Antibody substitutions against a DUF721 domain-containing protein

The binder, an antibody Fv, covers a largely helical surface of a DUF721 domain-containing protein. Two stretches of the target chain form this surface, where leucine, valine and methionine lie among long, charged side chains.

Target sequence: MRQFPAAGVNRLNEMVKAVRRRQGWGDISAVVDPPLRPEHPPVLRLEKSGTTLCVPIDVRAVEQAMRTGQESPLLVEIKQGFLRILKAAERREKVFRPAGPPRKGRSF

Starting binder: VH: QVQLVQSGAEVKKPGASVKVSCKASGYTFTFYAINWMRQAPGQGLEWMGWIVWKYKEPKYADKFQGRVTFTLDTSISTAYMELSRLRSDDTAVYYCAREDLATDALDYWGQGTLVTVSS VL: DVVMTQSPLSLPVTLGQPASISCRSSQSLYDPFFGNLLHWYLQKPGQSPQLLIYKASNRFSGVPDRFSGSGSGTDFTLKISRVEAEDVGVYYCMQNIQLPYTFGQGTKLEIK

All structures and effects described here come from computation, and none from experiment. The prefixes H: and L: mark the binder's heavy and light chains, each numbered sequentially, while target residues have no prefix. Each mutant is made from and compared with the template, the best design so far.

1. What follows from T to N at position H:30, D to L at H:104 and F to V at L:34? Prediction: Together they are expected to hurt greatly. In the template, H:D104 forms a salt bridge with K79, L:F34 lies against A18, V19, R22 and L75, and H:T30 only grazes the target. The mutant cannot be placed reliably. Losing the charge or the ring could explain this, but their effects are not separated.

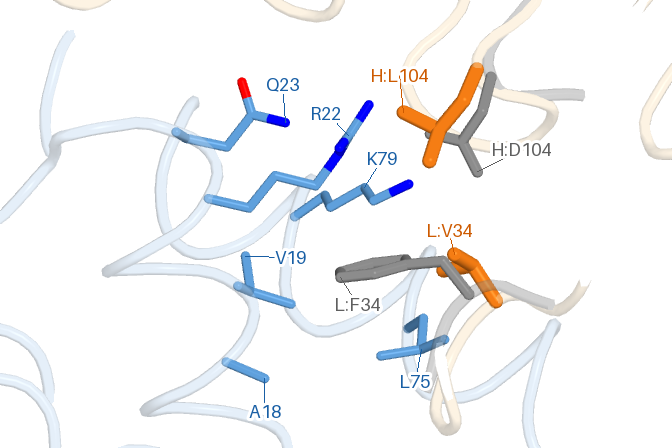
F to V at L:34 and D to L at H:104 on the template's pose, with old side chains gray, new ones orange and target residues, including R22 and K79, blue. Only one of the repeated predictions is pictured each time, with dashes for its possible hydrogen bonds; a bond that most other predictions lack is treated as absent in the text.

2. How does L to F at position H:101 fare? Prediction: It is expected to hurt. H:L101 rests on K79 and L83 and hydrogen-bonds to K79 through backbone. With phenylalanine the modelled binding mode becomes uncertain, so the ring may fit poorly in these surroundings.

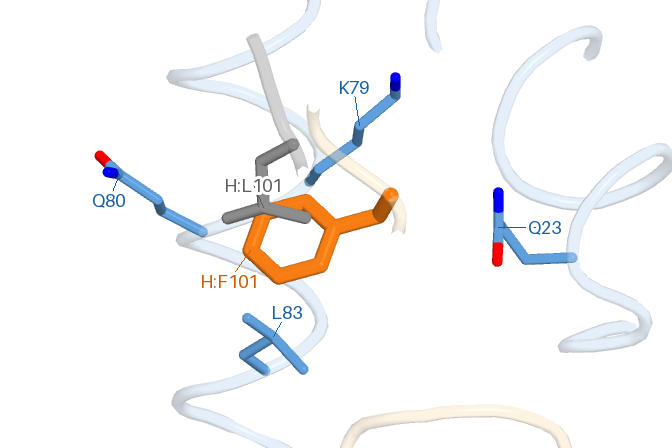
L to F at H:101, beside K79, Q80 and L83.

3. What about E to I at position H:57, L to F at H:101 and A to L at H:102? Prediction: This set is expected to help, and it becomes the template. H:I57 reaches L83 and L86, where glutamate had no lasting contact, and H:L102 settles against V76, which alanine only brushed. H:F101 still meets K79 but gives up the hydrogen bond and L83. The binder shifts, bringing H:F31 onto V76, K79 and Q80 while parting H:W53 from K87 and H:Y55 from E90. Added nonpolar contact plausibly drives the gain, and a substitution that hurt alone is tolerated in this company.

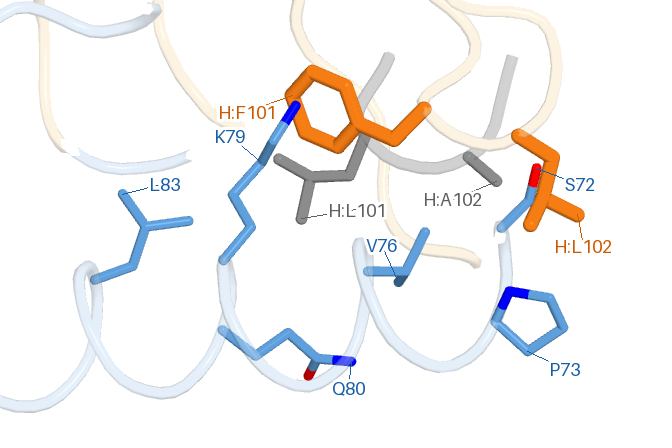
L to F at H:101 and A to L at H:102, with V76, K79 and L83.

4. What does L to A at position H:102 do? Prediction: The reversal is expected to hurt badly. Leucine lies against V76, whereas alanine just skims S72. This isolates H:102 and suggests that the heavy chain's third loop needs a side chain long enough to cover V76.

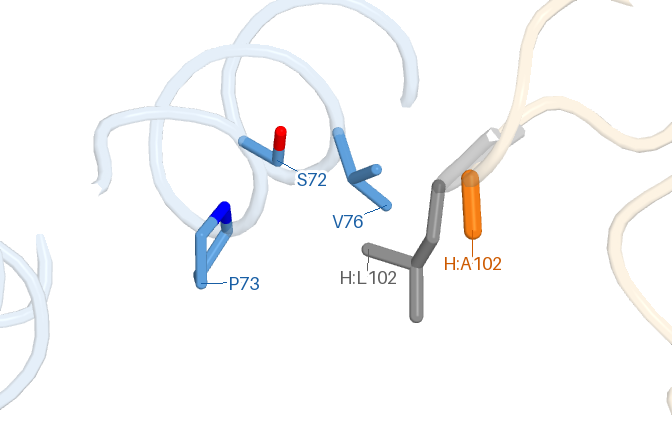
L to A at H:102, near S72, P73 and V76.

5. How do F to M at position H:101 and F to Q at L:33 compare with the template? Prediction: They are expected to hurt severely, and no dependable complex emerges. H:F101 had leaned on K79, and L:F33 had spread across R11, E14, M15, A18 and L75. Flexible side chains may replace these broad rings poorly, though either substitution could be responsible.

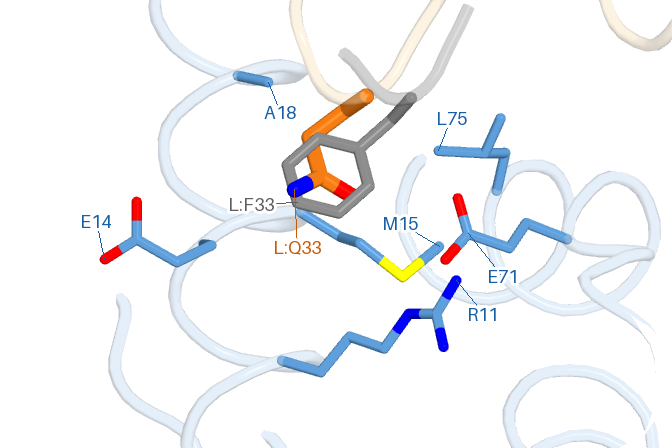
F to Q at L:33, among R11, E14, M15 and L75.

6. What happens with L to Y at position L:37 and I to T at L:97? Prediction: The pair is expected to hurt a great deal. Both template residues face R22, L:L37 closely and L:I97 marginally. The mutant's placement is unresolved, so crowding of the arginine by tyrosine is only a possibility.

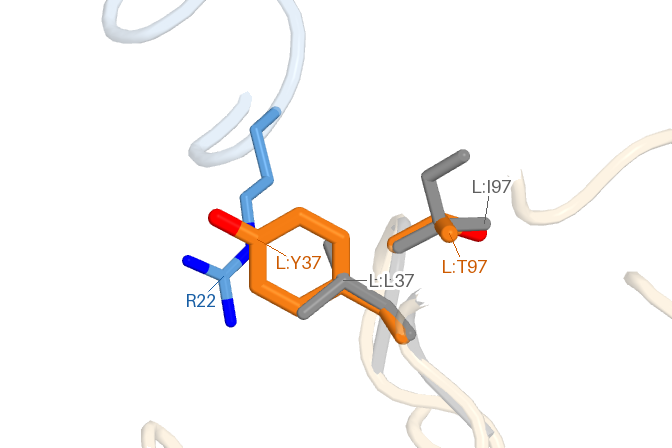
L to Y at L:37 and I to T at L:97 beside R22, on the template's pose.

7. What comes of F to V at position H:31, Y to F at H:55 and F to L at L:33? Prediction: These are expected to hurt greatly. H:F31 had covered V76, K79, Q80 and L83, and L:F33 the patch around M15. H:Y55 had touched L83 and R84, with a hydrogen bond to Q80 and a backbone one to K87. Removing two rings and a hydroxyl leaves no trustworthy pose, perhaps because both chains lose contact at once.

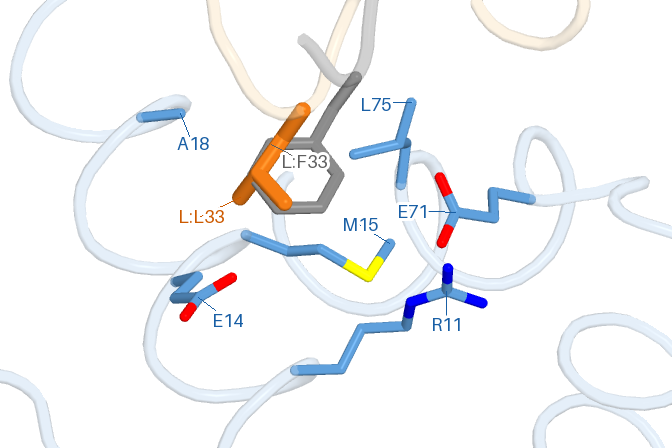
F to L at L:33, with M15, A18 and L75.

8. What is the effect of F to N at position H:31? Prediction: It is expected to help, and it is carried forward. Asparagine keeps the V76 contact, lets go of K79 and L83, and hydrogen-bonds to Q80. Elsewhere, H:T30 gains a backbone hydrogen bond to Q80, H:W50 bonds to Q23 and H:F101 reaches V76, although H:E99 loses its salt bridge with R22. A small amide, able to both donate and accept hydrogen bonds, seems to suit the target's glutamine better than a ring does.

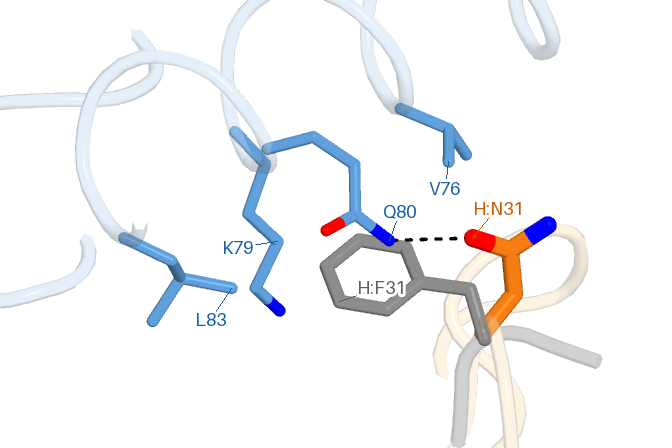
F to N at H:31, facing V76, K79, Q80 and L83.

9. How do D to F at position L:31 and L to W at L:37 fare? Prediction: They are expected to hurt heavily. L:D31 had scarcely reached A18, while L:L37 sat against R22. No convincing arrangement is found for the mutant. Two added rings may be more than the space near R22 can hold, but neither is tested alone.

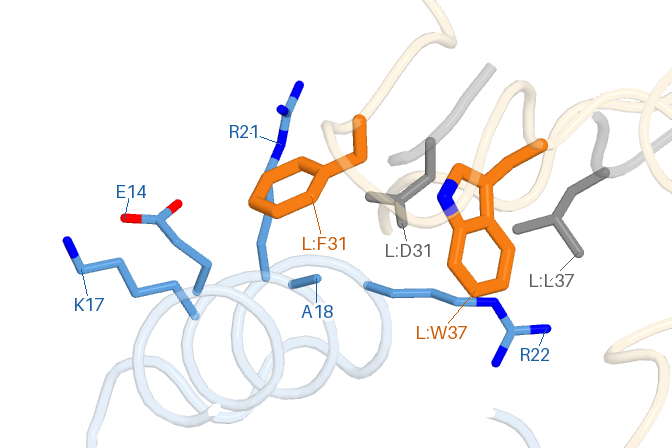
D to F at L:31 and L to W at L:37, near A18, R21 and R22.

10. What about L to V at position H:102? Prediction: Valine is expected to hurt. Leucine spans S72, P73 and V76, but valine makes only glancing contact with S72 and V76, and H:N31 also slips off V76. As with alanine, nonpolar character without leucine's reach appears insufficient.

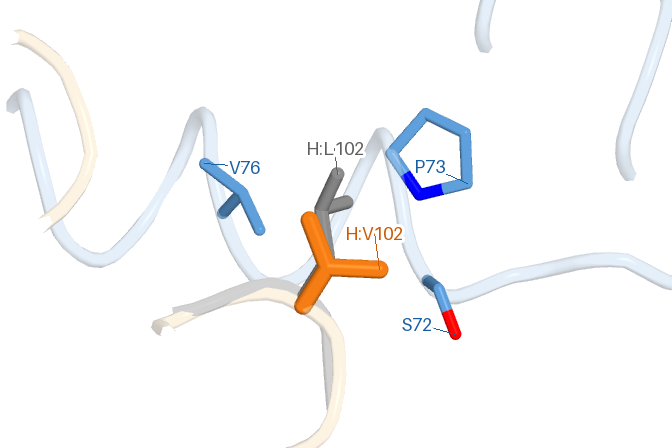
L to V at H:102, beside S72, P73 and V76.

11. What follows from N to Y at position H:31, K to S at H:59 and E to W at H:99? Prediction: The combination is expected to hurt sharply, leaving the binder without a well-defined position. It replaces H:N31, which bonded to Q80 and touched V76, and H:E99, which formed a salt bridge with K79. H:K59 had merely brushed Q23 and G24. Trading matched polar partners for bulky rings is a likely cause, with the blame undivided.

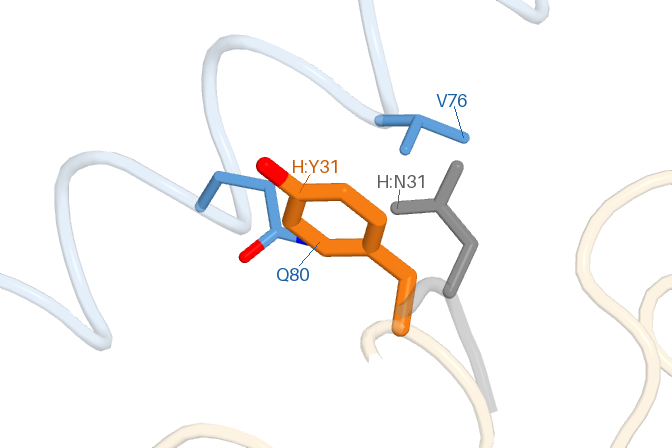
N to Y at H:31 near V76 and Q80, on the template's pose.

12. What do Y to L at position H:55, I to V at H:57 and Q to L at L:98 do? Prediction: They are expected to hurt greatly. H:Y55 and H:I57 jointly cover L83, R84, L86 and K87, while L:Q98 hardly meets R22. Shrinking both heavy-chain residues may uncover that stretch of helix, although the mutant's model is too uncertain to show it.

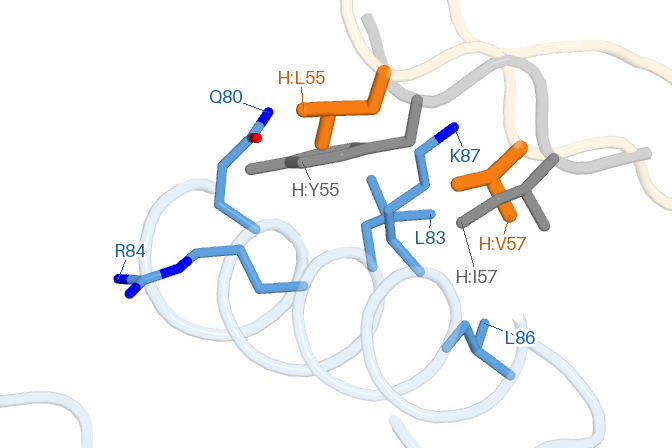
Y to L at H:55 and I to V at H:57, along L83, R84, L86 and K87.

13. How does L to F at position L:37 compare? Prediction: This substitution alone is expected to hurt severely. Leucine rests against R22, and phenylalanine yields no reliable complex. Because both are nonpolar, size or shape is the probable difficulty, which also fits the tyrosine and tryptophan mutants here.

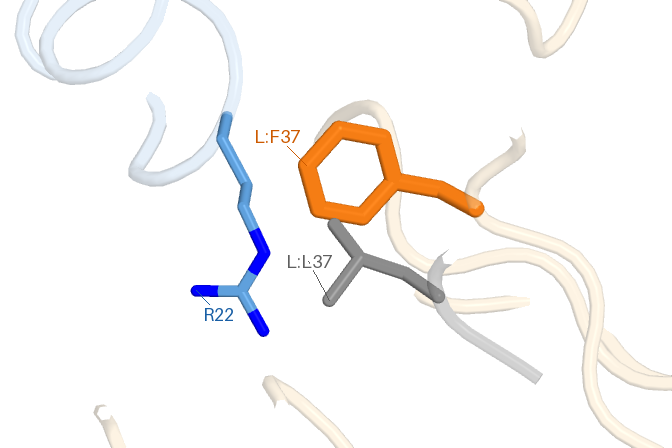
L to F at L:37, next to R22.

14. What happens with N to P at position H:31? Prediction: Proline is expected to hurt badly. It makes no persistent contact where asparagine engaged V76 and Q80. The hydrogen bonds from H:T30 to Q80 and H:W50 to Q23 disappear, as does contact between H:I57 and K87. New salt bridges from H:E99 to R22 and H:D104 to K79, and a bond from H:K59 to the G24 backbone, do not compensate. Proline lacks the side-chain amide and may also distort the loop.

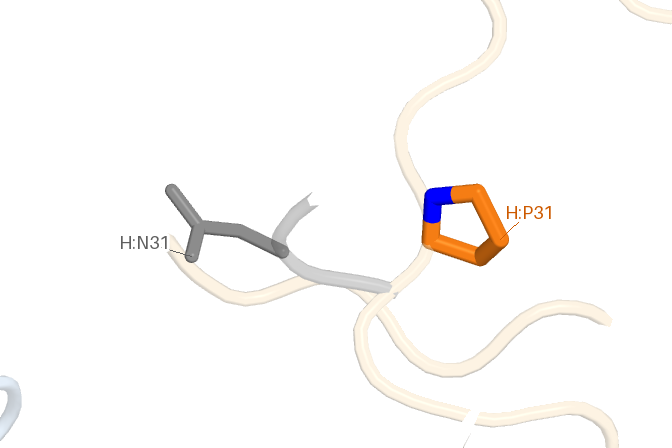
N to P at H:31, with the template laid onto the mutant's pose.

15. What comes of V to D at position H:52 and D to L at L:31? Prediction: The pair is expected to help, and both join the template. L:L31 lies along A18, R21 and R22, whereas aspartate only grazed A18. Position H:52 touches L83 before and after, and H:W50 now meets L83 too. Leucine against the nonpolar stems of the arginines is an appealing explanation, but neither substitution is isolated.

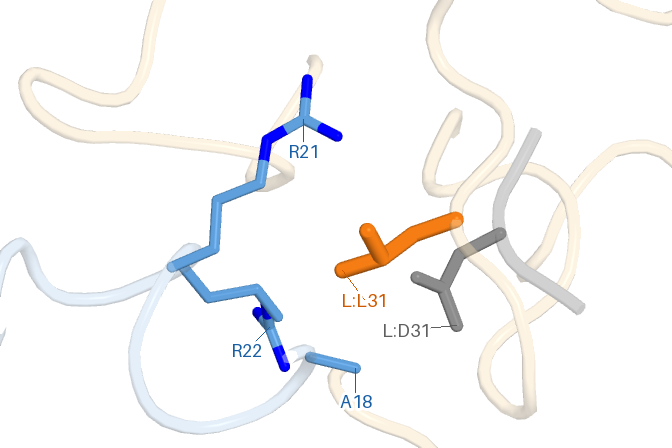
D to L at L:31, with A18, R21 and R22.

16. What is the effect of D to F at position H:52 and F to Y at L:33? Prediction: Together they are expected to hurt. H:F52 still touches L83, and L:Y33 keeps the old ring's contacts while adding E71 and a hydrogen bond to E14. H:E99 also gains a salt bridge with R22. However, H:W50 no longer rests on Q23, W25 and L83. The nearby ring at H:52 may displace it, at a cost that outweighs the new bonds.

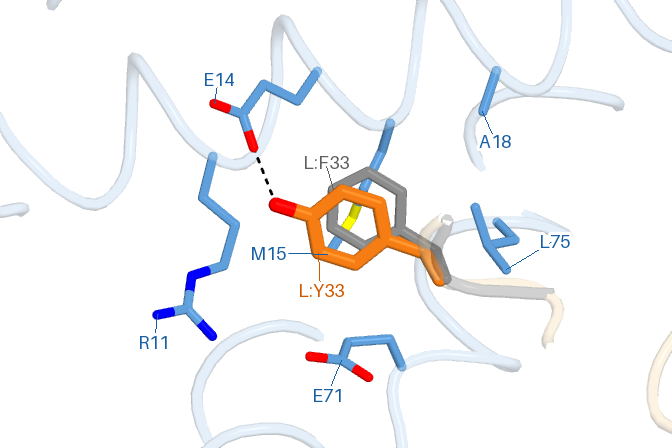
F to Y at L:33, among E14, M15, E71 and L75.

17. How do I to V at position H:57 and L to I at L:31 fare? Prediction: They are expected to make little difference, and the template stays. H:V57 retains L83, L86 and K87, while L:I31 keeps A18 and R21 but not R22. Both sites seem to accept similar aliphatic residues, which suggests that valine was not the main problem in mutant 12.

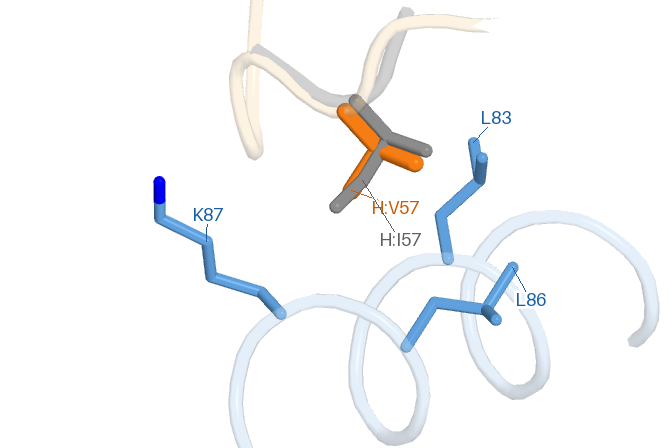
I to V at H:57, beside L83, L86 and K87.

18. What about I to Q at position H:57, L to W at L:37 and I to K at L:97? Prediction: This set is expected to hurt greatly. The binder sits differently, with H:Q57 away from L83, L86 and K87 and only skimming P102, K104 and G105. L:W37 still touches R22, and L:K97 turns a faint contact with it into a backbone hydrogen bond. A polar residue at H:57 or extra bulk at L:37 could have prompted the move.

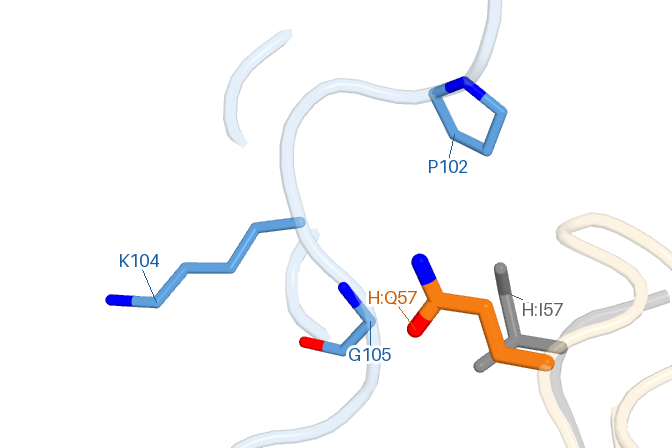
I to Q at H:57 near P102, K104 and G105, with the template laid onto the mutant's pose.

The best design overall is mutant 15, whose confidently modelled interface is predicted to be far better than that of the start. It carries H:N31, H:D52, H:I57, H:F101, H:L102 and L:L31.

Final binder: VH: QVQLVQSGAEVKKPGASVKVSCKASGYTFTNYAINWMRQAPGQGLEWMGWIDWKYKIPKYADKFQGRVTFTLDTSISTAYMELSRLRSDDTAVYYCAREDFLTDALDYWGQGTLVTVSS VL: DVVMTQSPLSLPVTLGQPASISCRSSQSLYLPFFGNLLHWYLQKPGQSPQLLIYKASNRFSGVPDRFSGSGSGTDFTLKISRVEAEDVGVYYCMQNIQLPYTFGQGTKLEIK

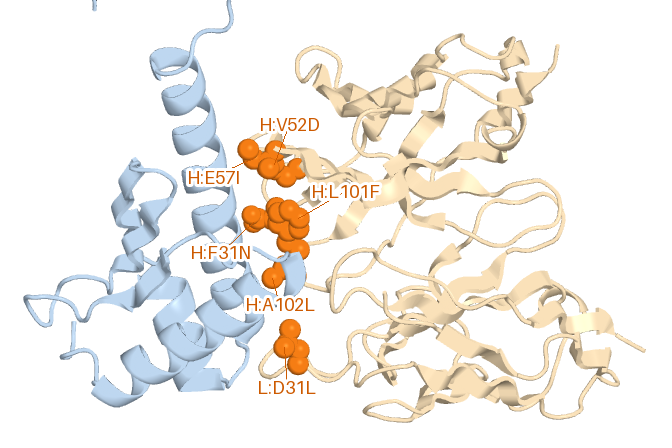
The final complex, with the target pale blue, the binder pale orange and side chains that differ from the start as orange spheres.

Along the target helix from S72 to K87, the predictions favor nonpolar cover interspersed with polar partners. That means leucine at H:102 for V76, isoleucine or valine at H:57 for L83 and L86, and asparagine at H:31 for Q80. The favored design also places H:Y55 along R84 and K87, H:W50 across Q23, W25 and L83, and the acids H:E99 and H:D104 opposite K79 and R22, though their separate contributions are untested. H:F101 and H:D52 are supported only in combination with other substitutions.

On the side around M15 and R22, the predictions favor keeping phenylalanines at L:33 and L:34, with leucine or isoleucine at L:31 and leucine at L:37. They most clearly disfavor an aromatic ring at L:37, a shorter side chain at H:102 and proline at H:31. They also caution against gaining a hydrogen bond or salt bridge at the expense of existing packing.